Student: A tyrosine sits amid the helical surface of our target, the ATP-cone domain of the transcriptional repressor NrdR from Legionella pneumophila.
The target sequence is: PLIIKRDGRREPFHIDNLRSGMLRALEKRPVSVDDLEKAIISITEEIRRRGEREIDSQMVGELVMKELFRLDHVAYVRFASVYKRFKDVSD
The starting 93-residue minibinder is: MNEEEFKKEVIKEIKEIRKENPDGLKDEEKIDRIADAAVKVMKAHKEKKKNGGGFEKLLEAIVEVADTVEKDVSNEEFGDKILEMIVILAYEQ

Computed backbone of the complex, before any changes:
């Protein structure tokens, strides 16, 4: 599906970008690669279940933060900074 | 709980965590600033739960508390424990 950015641009959803952002938030945290991959699957399944051609980047961020909250609360906080930077890419 | 009760609880928990990190966070003004930032997270979370919107405000509050802890707490492990506690307490509201 397409991700609708804050500035209205549309970009394809890339799992690798999702993985990279979550990995950065989970750096040095006690979370296995297996648990990370399961979380990525859960996020992509939810996006697929909604069946929308275009989704708001805010919704993707909320899904990621929901999974990170379950996995590691410190990573959850760290992702907030990554997510904010990602949203400000047009600046 | 209300803002004042929440702030007192955060301060209490910071001091408990400090017992495990005796070289950390001795400045009471820094503890107060961290607790003030934690109150903002709690308020933003409650607002989001009630209204279904306000994710950006919650995100901003989380970033603020994280920045405050990073600036005021030199020990990374101690800072991480404080952040973990704040997130847990705020989301229980």
What surrounds that tyrosine?

Tutor: The target's Tyr76 belongs to a largely nonpolar patch with Met65, Phe69, Val77, Ala80 and Tyr83, bordered by charged residues such as Arg29, Glu62, Arg78, Lys84 and Lys87. The binder meets it mainly with helices 3 and 4. All structures and outcomes here are computed, and none is confirmed by experiment.

Student: Is complex formation favoured or disfavoured by the binder edit K48Y?

Tutor: Favoured, in the prediction. Lys48, on helix 2, only grazes the target's Glu62, whereas tyrosine rests against it and forms a hydrogen bond. The rigid ring probably presents a polar group more steadily than flexible lysine does. This mutant becomes the best design so far.

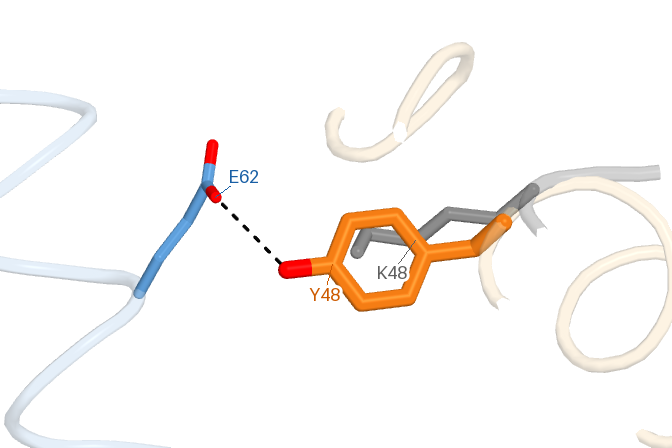
K48Y beside the target's Glu62, with the old side chain gray, the new one orange and the target blue. Throughout, dashed lines are the polar contacts of just the one model drawn; the text counts only contacts that most of the models share.

Student: Tell me if adding F55I, L59W and V63I compromises binding.

Tutor: Yes, predicted binding is severely compromised. On helix 3, Phe55 lies against the target's Gln58, Glu62, Met65 and Tyr83, Leu59 against its Met65, Ala80 and Tyr83, and Val63 against its Ala80 and Lys84. The mutant cannot be placed reliably on the target. Tryptophan may crowd this snug surface, but no edit is isolated.

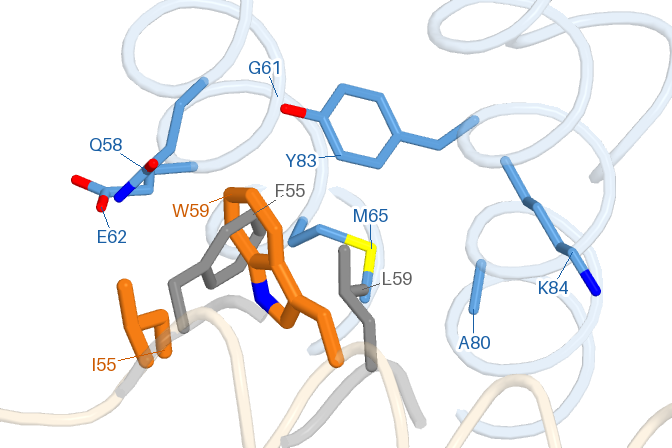
L59W and F55I near the target's Met65, Ala80 and Tyr83.

Student: Is L59R with V63N an improvement or a regression over the best design so far?

Tutor: A large predicted regression, with no dependable arrangement of the complex. The binder's Leu59 and Val63 both cover the target's Ala80. Burying charged or polar groups there would cost them their water, a plausible reason for the loss.

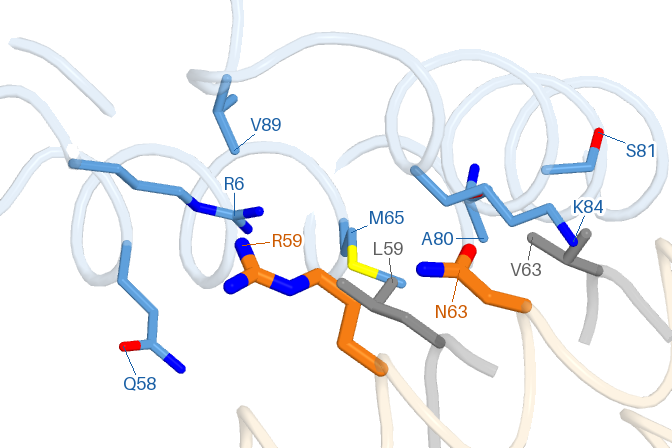
L59R and V63N near the target's Met65, Ala80 and Lys84.

Student: Should F55V with Y91L go into the affinity-maturation round?

Tutor: No; the pair is predicted to undermine binding badly. It removes the binder's Phe55 ring from beside the target's Met65 and Tyr83, and the Tyr91 ring, on helix 4, from the target's Phe69. Smaller side chains may fall short of those surfaces, though the mutant's position is too uncertain to tell.

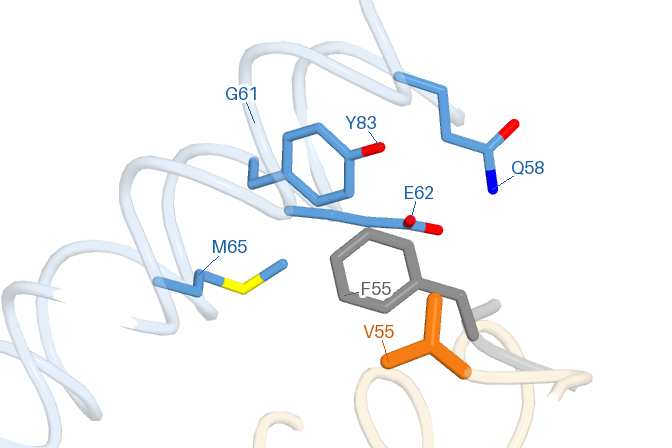
F55V near the target's Gln58, Glu62, Met65 and Tyr83.

Student: Do F55I, V63I and A90V together favour or disfavour the complex?

Tutor: They strongly disfavour the modelled complex, which has no trustworthy geometry. The binder loses its ring at 55 and gains bulk both at 63, facing the target's Ala80, and at 90, where alanine has no stable contact. Keeping these positions hydrophobic is apparently not enough; shape may matter too.

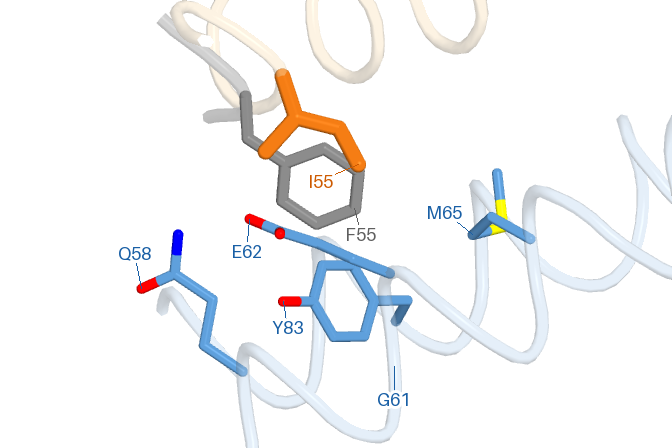
F55I beside the target's Glu62, Met65 and Tyr83.

Student: Tell me if F55L, I88K and Y91E compromise binding.

Tutor: Yes, the computed loss is large. Besides shrinking the binder's Phe55, they put charges where its Ile88 meets the target's His73 and its Tyr91 meets the target's Phe69. Glutamate seems a poor partner for a phenyl ring, but without a credible complex the blame stays shared.

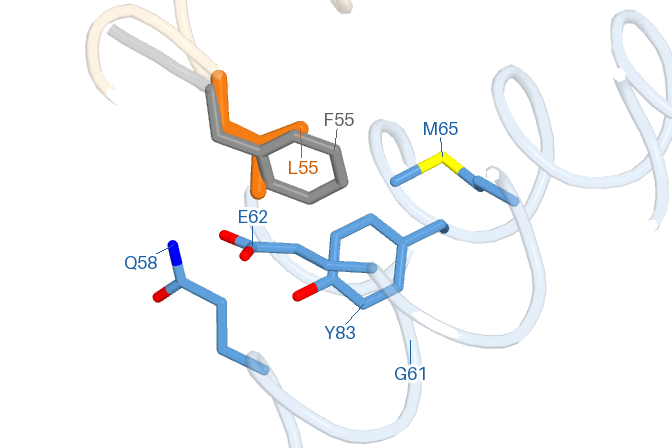
F55L near the target's Gln58, Met65 and Tyr83.

Student: Is Y48N with V87M an improvement or a regression?

Tutor: A regression in predicted binding. The binder's Asn48 loses both the packing and the hydrogen bond with the target's Glu62. On helix 4, Met87 keeps valine's contacts with the target's His73 and Tyr76 but trades its Phe69 for Val77. Either change could be responsible.

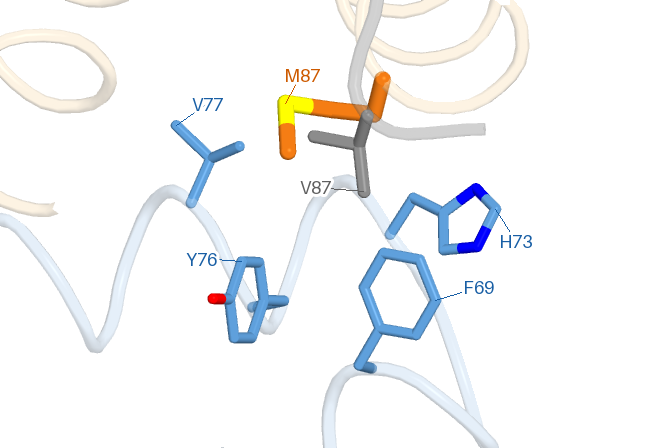
V87M among the target's Phe69, His73, Tyr76 and Val77.

Student: Should D80V go forward into affinity maturation?

Tutor: No; it is expected to weaken binding drastically. Asp80, on binder helix 4, forms salt bridges with the target's Arg29 and Arg78 and touches its Val74. With valine, no convincing complex emerges. As this is a lone edit, it suggests that pairing with those arginines matters greatly.

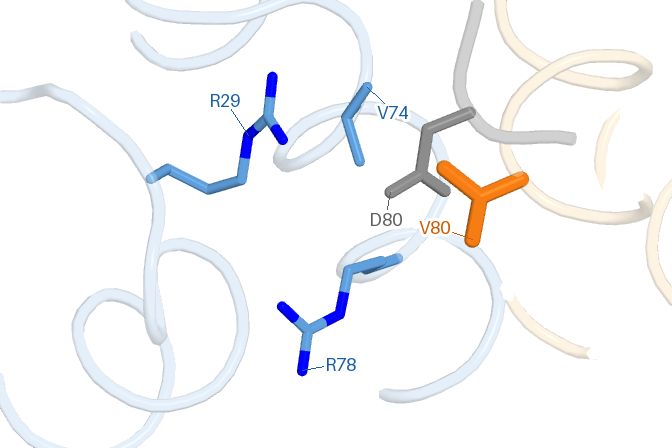
D80V near the target's Arg29, Val74 and Arg78.

Student: Is complex formation favoured or disfavoured by F55L with A66L?

Tutor: Favoured, as modelled. On helix 3, Ala66 scarcely reaches the target's Val77, while leucine settles against it. The binder's Leu55 keeps the target's Glu62 and Met65 but loses its Gln58 and Tyr83. Elsewhere, binder Asp67 gains a salt bridge to target Arg85, and binder Glu84 eases off target His73. Filling the space at 66 is the likelier benefit, though that is an inference. Both edits join K48Y in the best design so far.

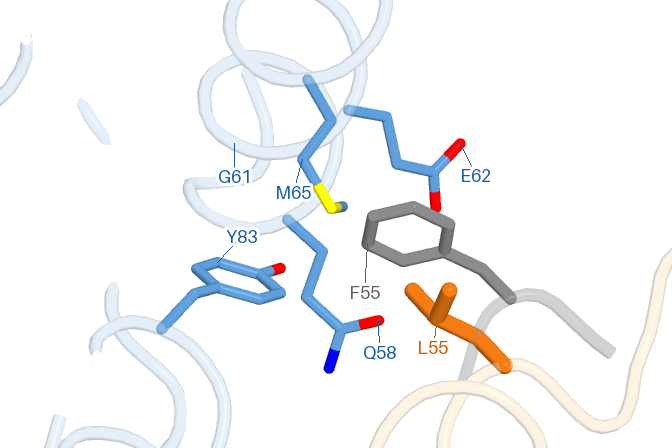
F55L alongside the target's Gln58, Glu62, Met65 and Tyr83.

Student: Tell me if L55Q with Y91R compromises binding.

Tutor: Yes, heavily, according to the prediction, which yields no reliable placement. The binder's Leu55 covers the target's Met65, and its Tyr91 nestles against the target's Phe69 and Tyr76, hydrogen-bonding to the latter. Glutamine and arginine are probably too polar for these patches.

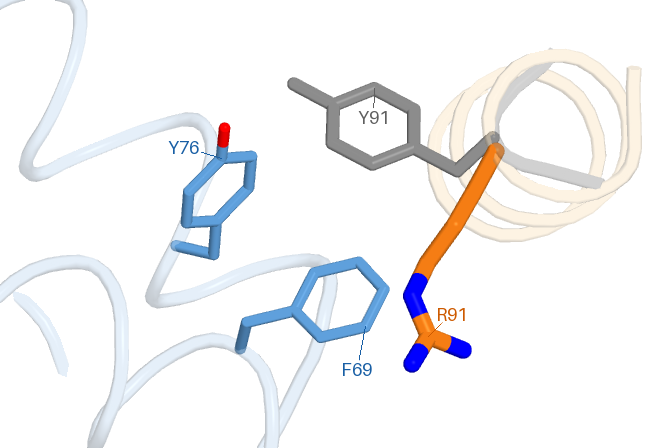
Y91R, laid onto the earlier design's pose, near the target's Phe69 and Tyr76.

Student: Is E84A an improvement or a regression?

Tutor: A predicted regression. Whether glutamate or alanine, binder residue 84 on helix 4 only brushes the target's His73 and Val74, so the contacts don't explain it.

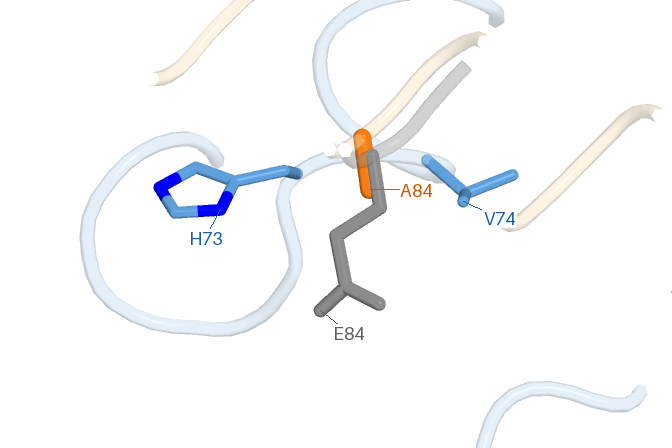
E84A near the target's His73 and Val74.

Student: Does L66Y belong in the affinity-maturation round?

Tutor: No; it lowers predicted binding. The binder's Tyr66 keeps leucine's contact with the target's Val77 and also reaches its Ser81. Touching more is not necessarily fitting better: a rigid ring with a hydroxyl may suit this space less well than leucine.

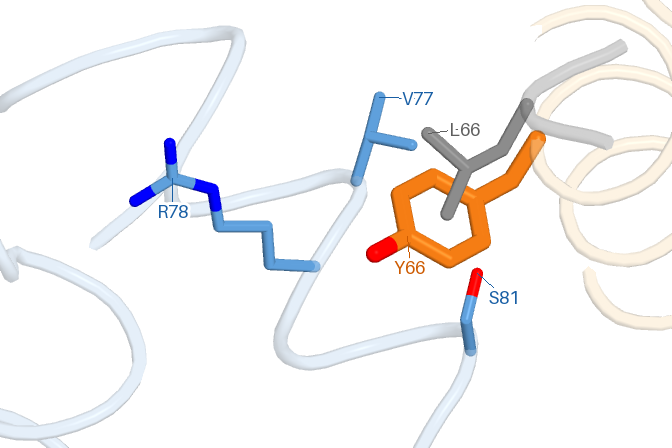
L66Y near the target's Val77, Arg78 and Ser81.

Student: Is the complex favoured or disfavoured by D80Y with Y91L?

Tutor: Strongly disfavoured in the computation, with the binder's position left unresolved. Its Tyr80 has no charge to offer the target's Arg29 and Arg78, and its Leu91 has no hydroxyl for the target's Tyr76. Given D80V, losing the aspartate might be enough.

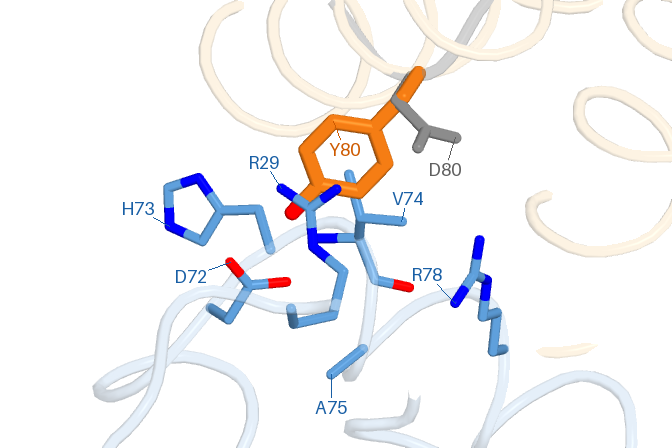
D80Y, laid onto the earlier design's pose, near the target's Arg29, Val74 and Arg78.

Student: Tell me if L55F, E60D and I62L compromise binding.

Tutor: They don't; they greatly strengthen predicted binding. All lie on helix 3. The restored Phe55 regains the target's Gln58 and Tyr83. Where Glu60 merely leans on the target's Lys84, the shorter Asp60 forms a salt bridge. Leu62 keeps isoleucine's contacts with the target's Tyr76 and Ala80 but leaves its Val77.

Nearby, binder Glu56 gains a salt bridge to target Arg6, binder Leu66 reaches target Arg78, and binder Val63 shifts from the target's Lys84 to its Ala80, while the bridge from binder Asp67 to target Arg85 disappears. Packing and charge pairing may both contribute, so no single edit takes the credit. This is now the best design so far.

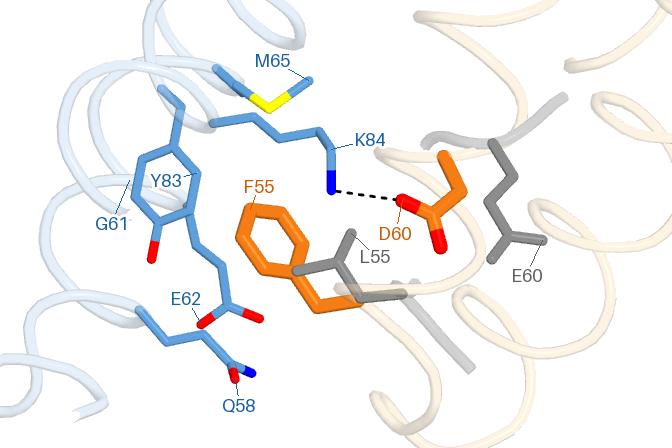
L55F and E60D near the target's Gln58, Met65, Tyr83 and Lys84.

Student: Against that design, is F55D an improvement or a regression?

Tutor: A regression, as computed. The binder's Asp55 finds a salt bridge with the target's Lys87 but gives up all the ring's packing. Binder Tyr48 also loses target Glu62, and binder Glu56 loses target Arg6, although binder Asp80 gains packing against target Arg29. The new ion pair seemingly cannot repay those losses.

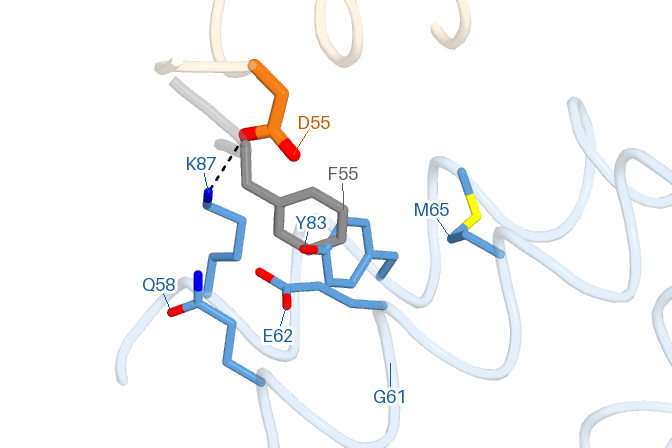
F55D near the target's Glu62, Met65, Tyr83 and Lys87.

Student: Should L62M, E84A and I88S go into affinity maturation?

Tutor: No; together they reduce modelled binding. The binder's Met62 adds the target's Val77 to leucine's contacts, its Ala84 stays peripheral, and its Ser88 keeps only a faint touch of the target's His73. E84A is unfavourable alone in an earlier design, so methionine need not be at fault.

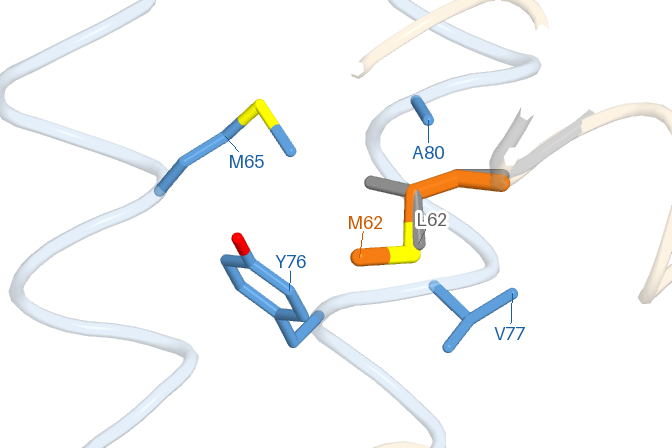
L62M near the target's Met65, Tyr76, Val77 and Ala80.

Student: Is complex formation favoured or disfavoured by K57E?

Tutor: Neither; predicted formation is about the same. Although on binder helix 3, neither side chain makes lasting contact with the target, which probably explains why reversing the charge matters little. The edit is not carried forward.

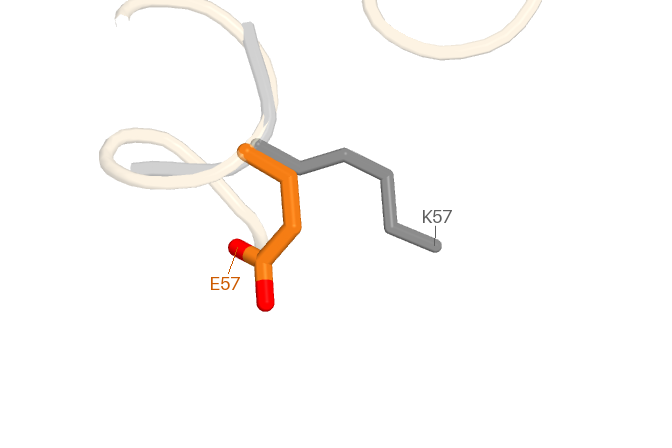
K57E, with no target residue close enough to be drawn.

Student: Tell me if K12E, H45R and I88K compromise binding.

Tutor: No, predicted binding is essentially intact. Binder positions 12 and 45, on helices 1 and 2, have no steady hold on the target before or after. Lys88 only skims the target's His73, so isoleucine's closer contact looks dispensable here. The best design so far is unchanged.

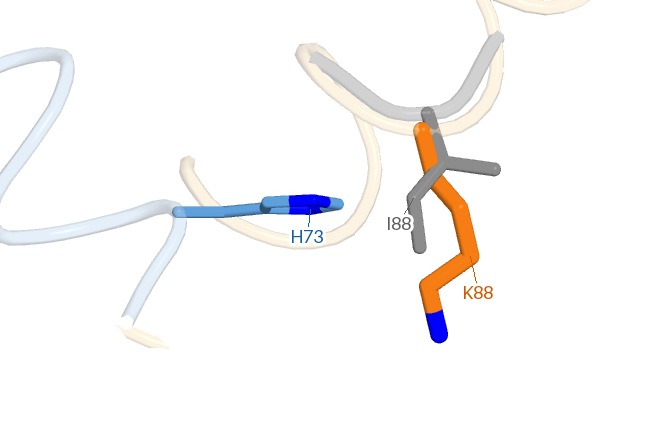
I88K beside the target's His73.

Student: Is the mutant with E56K, D60H and L66V an improvement or a regression?

Tutor: A large regression in the prediction. The binder's Glu56 pairs with the target's Arg6 and Lys87, whereas lysine puts a like charge near that arginine. Binder His60 touches target Lys84 without the salt bridge, and binder Val66 keeps the target's Val77 but loses its Arg78. Other contacts rearrange, with binder Glu70 replacing Glu76 as a partner of target Arg78. Poorer charge matching is a likely cause, though the edits are not separated.

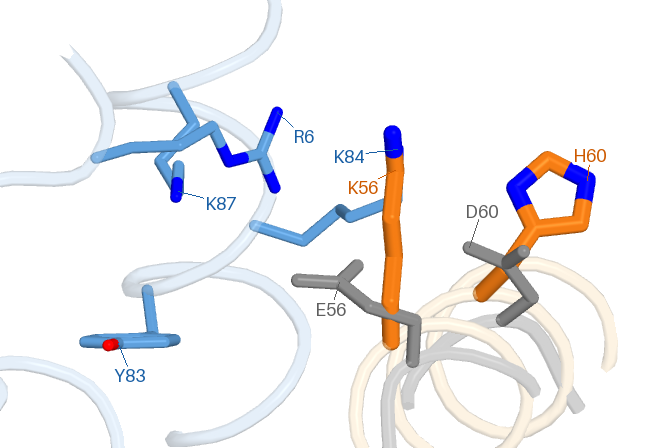
E56K and D60H near the target's Arg6, Lys84 and Lys87.

Student: Which design is best overall?

Tutor: The one carrying K48Y, E60D, I62L and A66L, with Phe55 as at the start. It ranks far above the starting design in predicted binding, and its interface is modelled confidently.
Its sequence is: MNEEEFKKEVIKEIKEIRKENPDGLKDEEKIDRIADAAVKVMKAHKEYKKNGGGFEKLLDALVEVLDTVEKDVSNEEFGDKILEMIVILAYEQ

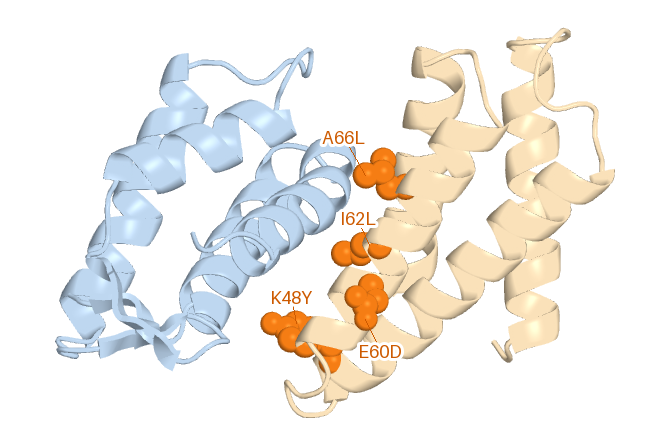
The whole final complex, with the target pale blue, the binder pale orange and side chains that differ from the start as orange spheres.

Student: So what does this target want from a binder?

Tutor: The predictions favour a fitted hydrophobic core with an acidic rim. On binder helix 3, that means Phe55 against the target's Met65 and Tyr83, aliphatic residues at 59, 62 and 63 around its Ala80, and leucine at 66 against its Val77. On helix 4, Val87 and Tyr91 cover the target's Phe69 and Tyr76, while Tyr48 on helix 2 hydrogen-bonds to its Glu62. Several of these preferences rest only on combined edits.

At the rim, binder Asp80 pairs with the target's Arg29 and Arg78, binder Glu76 with its Arg78, binder Glu56 with its Arg6 and Lys87, and binder Asp60 with its Lys84. The binder's Glu84 is also preferred to alanine, for unclear reasons, while positions 57 and 88 appear more tolerant. The predictions argue against removing the binder's Asp80, putting charged or strongly polar side chains in the core, enlarging position 66 to tyrosine, or facing the target's basic residues with positive charge.